The target was an acyl carrier protein from Flavobacteriaceae, a small protein that carries growing fatty acid chains. The site was a patch of helices and loops, rich in leucine and methionine and edged with polar residues.

Target sequence: MKDKIAQFIIEHLANETLATIDGNEDLLGNGIIDSLGMMQLINYIENEAGIQIPPQDMVLENFMTIENMMAYITSSKEHKTRPQ

Starting nanobody: QVQLVESGGGLVRTGGSLRLSCAASGSTSDIGFVKWYRQAPGLQREWIATIYSKEWLKYASSVEGRFTGSRENEETVYLYLNNLEPEDTAVYYCEVIGRRLFEGYWGQGTQVTVSS

Co-folded model of the target and the binder:
Amino acid sequence: MKDKIAQFIIEHLANETLATIDGNEDLLGNGIIDSLGMMQLINYIENEAGIQIPPQDMVLENFMTIENMMAYITSSKEHKTRPQ
Amino acid sequence: QVQLVESGGGLVRTGGSLRLSCAASGSTSDIGFVKWYRQAPGLQREWIATIYSKEWLKYASSVEGRFTGSRENEETVYLYLNNLEPEDTAVYYCEVIGRRLFEGYWGQGTQVTVSS
């Protein structure tokens, strides 16, 4: 999943040509992608991970870096699989 | 409609200091990244700083060590300009990326003029 996110950013969203992206790189903060690109990336993650990301979770703390995104995805799936 | 208001510009002598502020008006939105730019007449806009938190600050090499960002609250970020030089004369702009939903906003700019 992490590699798929990185590749999607490189191929479709990045403002410049990149060979790789560090998983701790701040995407919006360092200008790698813009706000529209972040929303496109969230849509990509929803489709690839099979999750829905509610607007209340669309915050910088969850999506600043690829590592943040991976932690969010893992947490989201764990909550969906928990017995109520 | 959300608008950003820069303030704190003015005229100072070489070696002087100013405090610029970037504040959201018309809403209680959470400010995420605050990016500062400057533009001198006839030149391209130059990125100079990005502020998110006390632990997340980045500066262009041209201003590093002289300019310091500070986040005072959910709506206001300051940029402290120290040891100003005539080459720092420009209109200073802030851009905000909202913490929620990542919405982008621009201010109208504030003039900084540094005299010898």

Numbering is sequential along each chain, not by an antibody scheme. All structures and outcomes were computed, and nothing was measured in a lab.

At the start, the binder's Phe102 in CDR3 lay against target Leu28, Met38, Met39, Ile42, Met58, Val59, Leu60 and Phe63. Beside it, binder Arg99 and Leu101 made backbone-to-backbone hydrogen bonds with target Leu60 and Met58, respectively. Each candidate was built from the working design, meaning the best so far, and compared with it.

## Candidate 1

The predicted binding call for glycine 104 to serine was no change. This CDR3 position only grazed target Ser35 with either residue, so the added hydroxyl apparently found nothing useful to do. The edit was not kept.

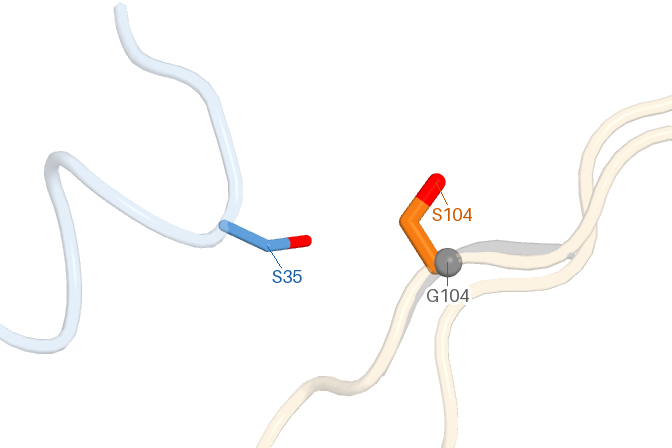
Glycine 104 to serine near target Ser35, with the old residue gray, the new one orange and the target blue. In every panel, a dashed line is a polar contact in that particular model; the text follows the consensus of the predictions, so the two can differ.

## Candidate 2

The short version for phenylalanine 33 to lysine, tyrosine 52 to proline, arginine 99 to aspartate and glutamate 103 to leucine: much worse predicted binding. The binder's Phe33 and Tyr52 had covered target Leu60 and Met64, and its Arg99 had formed a salt bridge with target Glu61. No reliable pose emerged. Losing both rings and placing an acid near Glu61 were plausible causes, though neither was isolated.

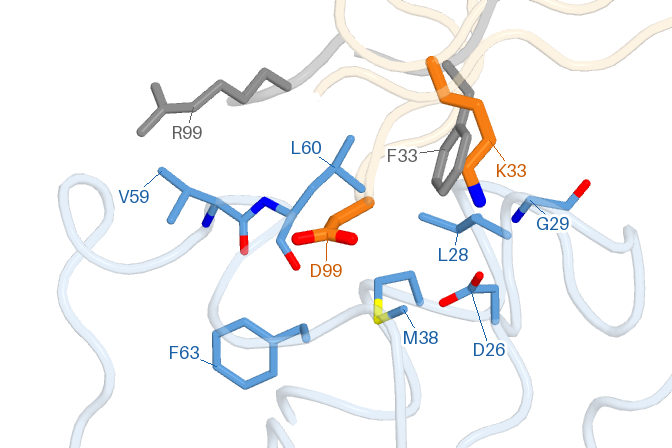
Phenylalanine 33 to lysine and arginine 99 to aspartate, overlaid on the earlier pose near target Leu28, Gly29 and Leu60.

## Candidate 3

The variant with tyrosine 52 to aspartate, glycine 98 to phenylalanine, arginine 100 to asparagine and leucine 101 to phenylalanine was expected to bind far more weakly than the working design. Binder Arg100 had hydrogen-bonded to the backbone of target Gln56, while binder Leu101 rested on target Pro55 and Met58. The variant could not be placed confidently. New rings may have crowded CDR3, but the blame could not be divided.

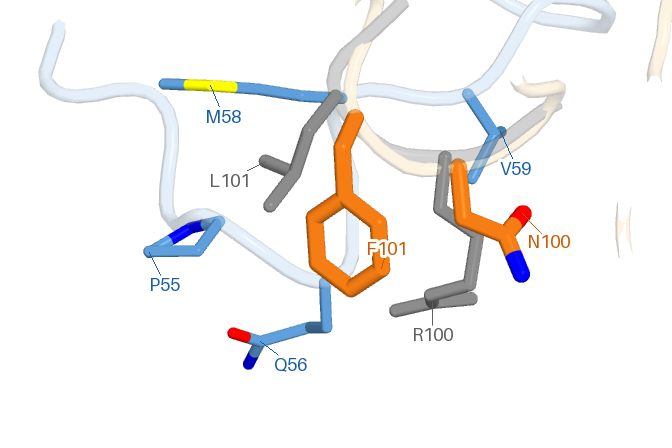
Leucine 101 to phenylalanine and arginine 100 to asparagine beside target Pro55, Gln56, Met58 and Val59.

## Candidate 4

For tryptophan 56 to arginine, the computed call was sharply weakened binding. This CDR2 tryptophan had lain against target Asp26 and Gly29 and hydrogen-bonded to the aspartate. Arginine might seem a natural partner for an acid, yet it gave no dependable pose, suggesting that this arrangement needed the flat ring.

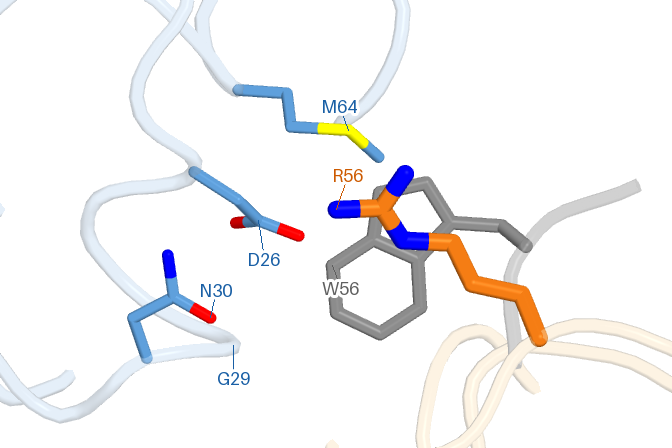
Tryptophan 56 to arginine near target Asp26, Gly29, Asn30 and Met64.

## Candidate 5

With tyrosine 52 to phenylalanine, tryptophan 56 to glutamate, isoleucine 97 to leucine and phenylalanine 102 to tyrosine, predicted affinity fell. The new pose was uncertain. Judging from the old one, the glutamate could have repelled target Asp26, the binder's hydrogen bond from position 52 to target Glu61 was forfeited, and binder Tyr102 brought a hydroxyl to a greasy patch. Any of these could have contributed.

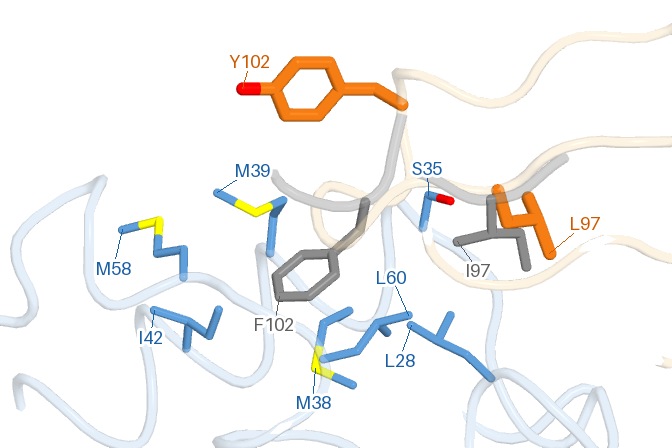
Phenylalanine 102 to tyrosine and isoleucine 97 to leucine, overlaid on the earlier pose near target Leu28, Met38, Met39 and Ile42.

## Candidate 6

Changing glycine 98 to methionine in the binder strengthened modelled binding. Both residues merely brushed target Leu60, and binder Lys35 lost its packing against target Gly29, so the contacts did not explain the gain. Replacing a flexible glycine may have steadied CDR3. Met98 joined the working design.

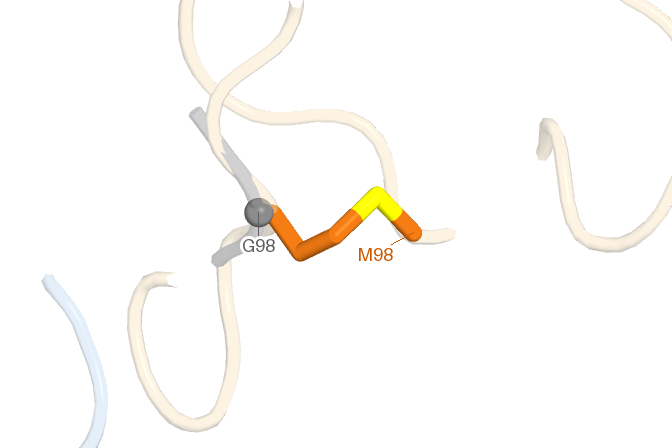
Glycine 98 to methionine, with no target residue close enough to draw.

## Candidate 7

The predicted binding call for phenylalanine 102 to asparagine was a large loss. The ring had filled the hydrophobic patch around target Met38, Ile42 and Phe63, and without it no convincing pose was found. A small polar amide presumably could not cover that surface, so Phe102 stayed.

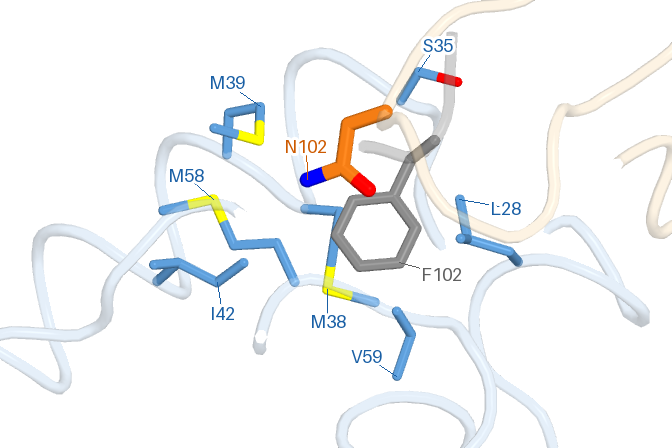
Phenylalanine 102 to asparagine, overlaid on the earlier pose near target Leu28, Met38, Met39 and Ile42.

## Candidate 8

In short, glycine 32 to asparagine, phenylalanine 33 to isoleucine, methionine 98 to alanine and phenylalanine 102 to methionine gave worse predicted binding. The binder's Ile33 only skimmed target Leu60 where the ring had packed broadly, and its Met102 reached just target Pro55 and Met58. The pose shifted, adding contacts from binder Lys35 and Trp47, but these apparently did not make up for the losses.

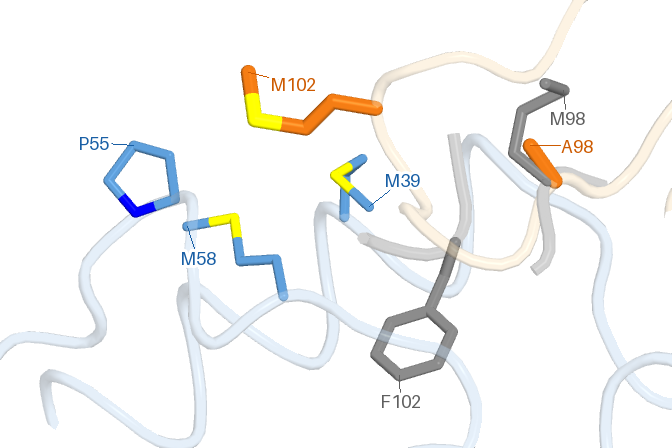
Phenylalanine 102 to methionine and methionine 98 to alanine near target Met39, Pro55 and Met58, with the old binder overlaid on the new pose.

## Candidate 9

The isoleucine 97 to proline variant was expected to bind much more weakly than the working design. Ile97, near the base of CDR3, had leaned on target Leu28, and proline left no trustworthy pose. It restricts the backbone and lacks an amide hydrogen, so it may have distorted the loop as well as disturbing that contact.

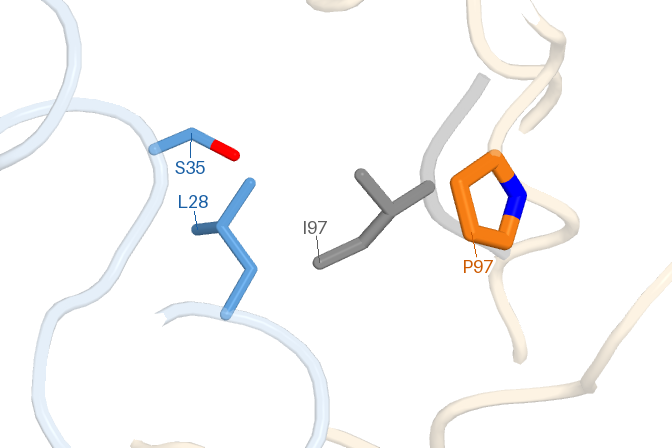
Isoleucine 97 to proline near target Leu28 and Ser35.

## Candidate 10

For tryptophan 56 to arginine, methionine 98 to glycine, glutamate 103 to glycine and glycine 104 to serine, the computed call was greatly weakened binding. The binder could not be positioned reliably. It had given up the ring that covered target Asp26 and Gly29 and undone the helpful methionine, both likely costs given the earlier single edits.

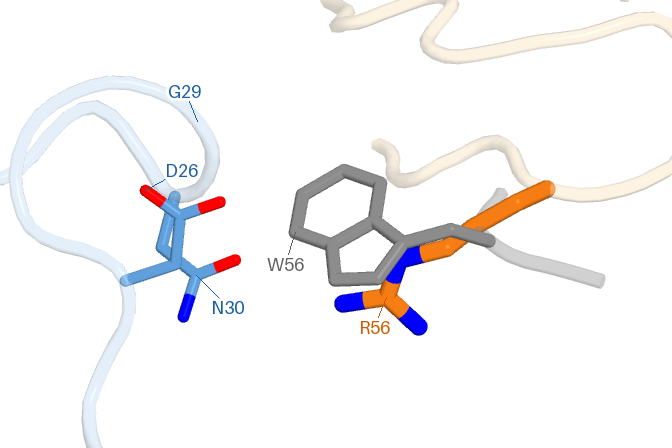
Tryptophan 56 to arginine beside target Asp26, Gly29 and Asn30.

## Candidate 11

For the glycine 32 to asparagine variant, predicted affinity fell steeply. This CDR1 position still only grazed target Leu60, but the pose moved. Binder Phe33 came off target Asp26 and Gly29, and binder Trp56 off Asp26, while the binder's Lys35 and Trp47 gained contacts. Glycine may have allowed a loop shape that kept those rings seated.

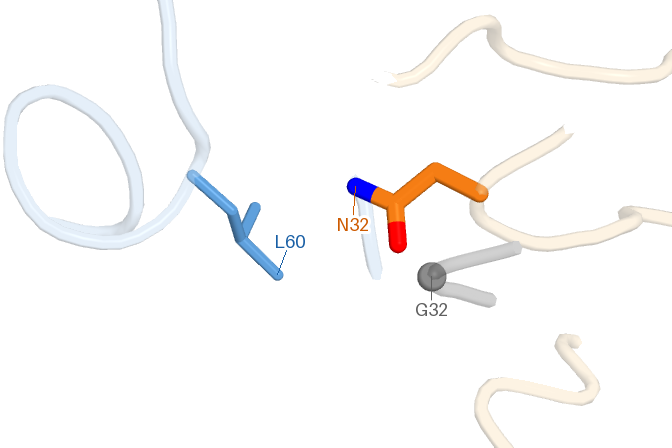
Glycine 32 to asparagine near target Leu60.

## Candidate 12

Changing tyrosine 52 to leucine left modelled binding about as it was. In this working design, the CDR2 tyrosine made only glancing contact with target Leu60 and Glu61, and leucine did likewise with target Met64. There seemed little to lose or gain, and Tyr52 stayed.

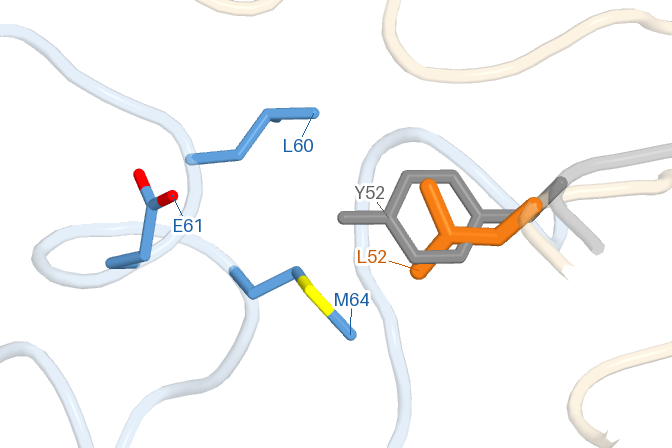
Tyrosine 52 to leucine near target Leu60, Glu61 and Met64.

## Candidate 13

The predicted binding call for tryptophan 56 to arginine, phenylalanine 102 to asparagine, glutamate 103 to alanine and glycine 104 to serine was a gain. The pose shifted, leaving the binder's Arg56 without a steady contact and its Asn102 and Ala103 at the fringe. Binder Ser104 now hydrogen-bonded to target Ser35. Binder Lys35 met target Leu28 and bonded to the backbone of target Ile33, while framework Trp47 settled against target Asn30.

Two of these edits had been very damaging alone and another neutral, so the combination probably favored a different seating that no longer needed the two rings. No single edit could take the credit, and all four were carried forward.

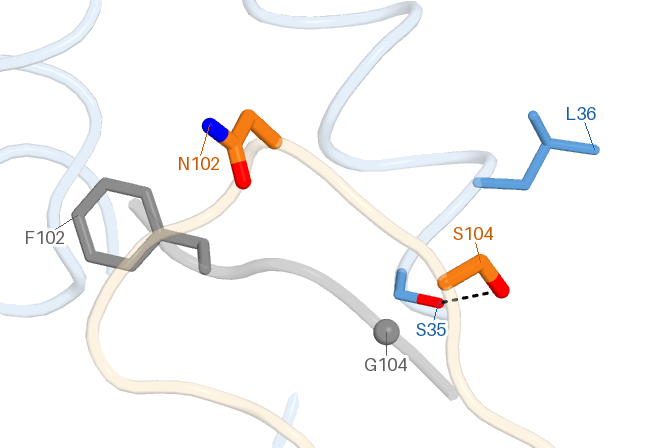
Phenylalanine 102 to asparagine and glycine 104 to serine near target Ser35 and Leu36, with the old binder overlaid on the new pose.

## Candidate 14

The short version for tyrosine 52 to histidine: much worse predicted binding. In the new pose, binder Tyr52 lay against target Asp26 and Gly29 and hydrogen-bonded to Asp26. Histidine kept the bond but lost the packing, suggesting that the larger ring now mattered at a previously tolerant position.

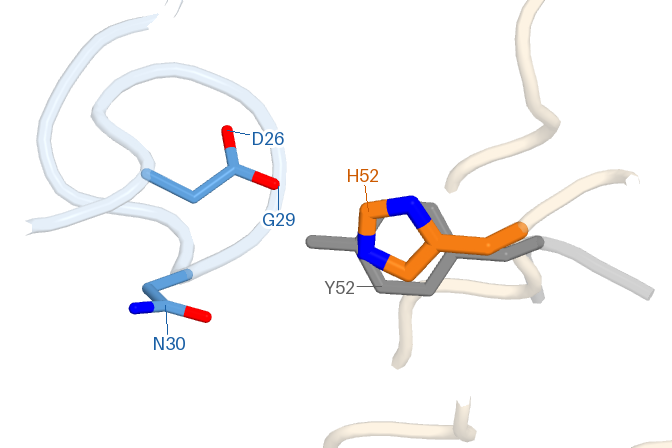
Tyrosine 52 to histidine near target Asp26, Gly29 and Asn30.

## Candidate 15

The valine 34 to phenylalanine variant was expected to bind more strongly than the working design. Neither residue at this CDR1 position touched the target steadily, and binder Tyr52 lost its packing against target Asp26, so the contacts offered no explanation. An effect on the nanobody's internal packing was one possibility. Phe34 was kept.

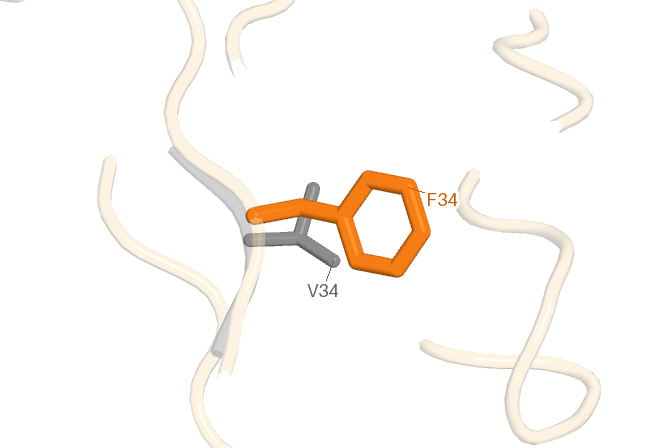
Valine 34 to phenylalanine, with no target residue near enough to show.

## Candidate 16

For leucine 57 to isoleucine, methionine 98 to glycine, leucine 101 to glycine and alanine 103 to glutamate, the computed call was severely weakened binding. Binder Leu101 had by now been covering target Met38, Met58, Val59, Leu60 and Phe63, much of the patch once held by Phe102. No credible pose remained. Removing that leucine was the obvious suspect, although losing Met98 or the other edits could also have hurt.

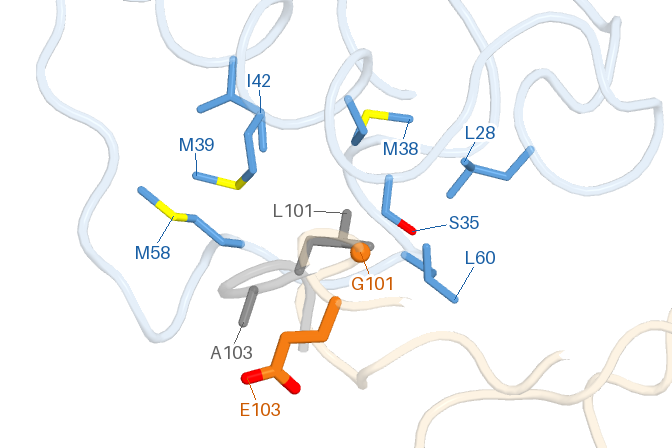
Leucine 101 to glycine and alanine 103 to glutamate near target Ser35, Met38, Met39, Met58 and Leu60.

## Candidate 17

With alanine 103 to glycine, predicted affinity stayed level. Either residue sat lightly against target Ser35 and Met39, so the methyl group seemed to add little. The working design retained Ala103.

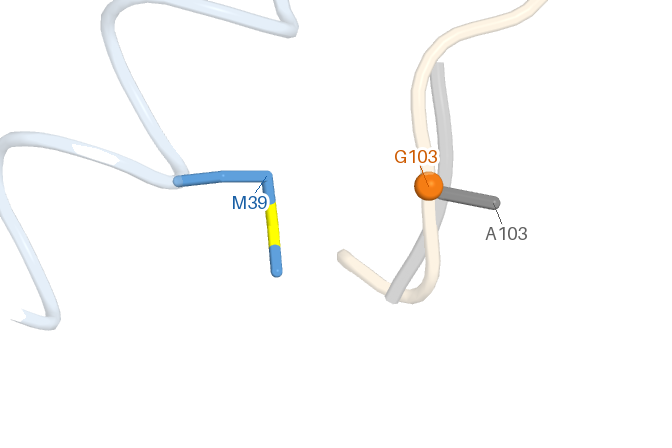
Alanine 103 to glycine near target Met39.

## Candidate 18

Changing isoleucine 97 to tyrosine greatly weakened modelled binding. The isoleucine had nestled against target Leu28 and Leu60, whereas the variant had no reliable pose. A bulky ring with a polar tip probably fitted poorly in that hydrophobic space.

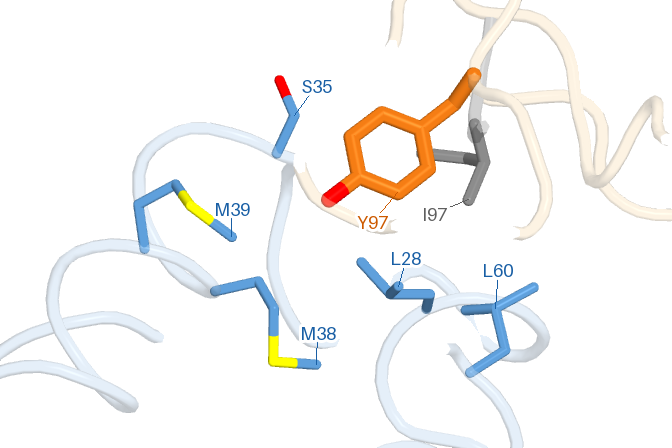
Isoleucine 97 to tyrosine near target Leu28, Met38, Met39 and Leu60.

## What the target wanted

The best design was candidate 15, with far better predicted binding than the start and a moderately confident interface. It carried valine 34 to phenylalanine, tryptophan 56 to arginine, glycine 98 to methionine, phenylalanine 102 to asparagine, glutamate 103 to alanine and glycine 104 to serine.

Final sequence: QVQLVESGGGLVRTGGSLRLSCAASGSTSDIGFFKWYRQAPGLQREWIATIYSKERLKYASSVEGRFTGSRENEETVYLYLNNLEPEDTAVYYCEVIMRRLNASYWGQGTQVTVSS

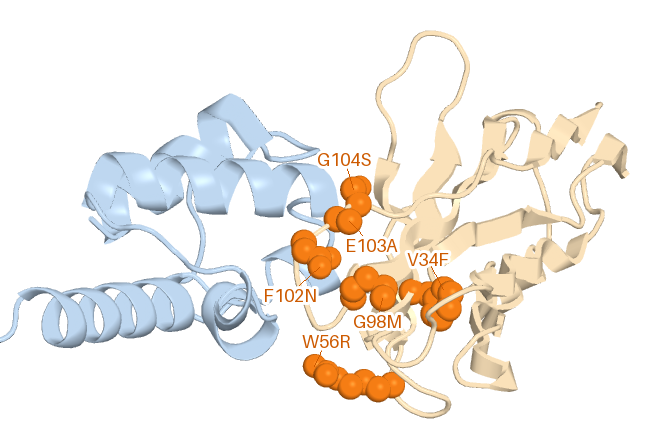
The final complex, with the target pale blue, the binder pale orange and side chains that differ from the start as orange spheres.

The predictions favored hydrophobic cover for the target surface around Leu28, Met38, Leu60 and Phe63. The final binder supplied it through Leu101, a compact Ile97 and the ring of Phe33, with backbone hydrogen bonds tying CDR3 to target Met58 and Leu60. Binder Met98 and Phe34 were also favored, despite little or no direct contact.

At the polar edge, the preferred design used rings and hydrogen-bonding side chains. The binder's Tyr52 bonded to target Asp26, its Lys35 and Thr50 to the target backbone, its Lys58 to target Asn30, and its Glu95 and Ser104 to target Ser35. Framework Trp47 covered target Asn30 and Gly31, and Trp106 lay against target Asp34.

The predictions argued against proline or tyrosine at binder position 97, asparagine at 32 in the earlier pose and histidine at 52 in the later one. They also disfavored stripping a large hydrophobic contact unless other residues took over its work. Trp56 and Phe102 proved dispensable only in a combination that reseated the binder, so each preference was best read within the pose that produced it.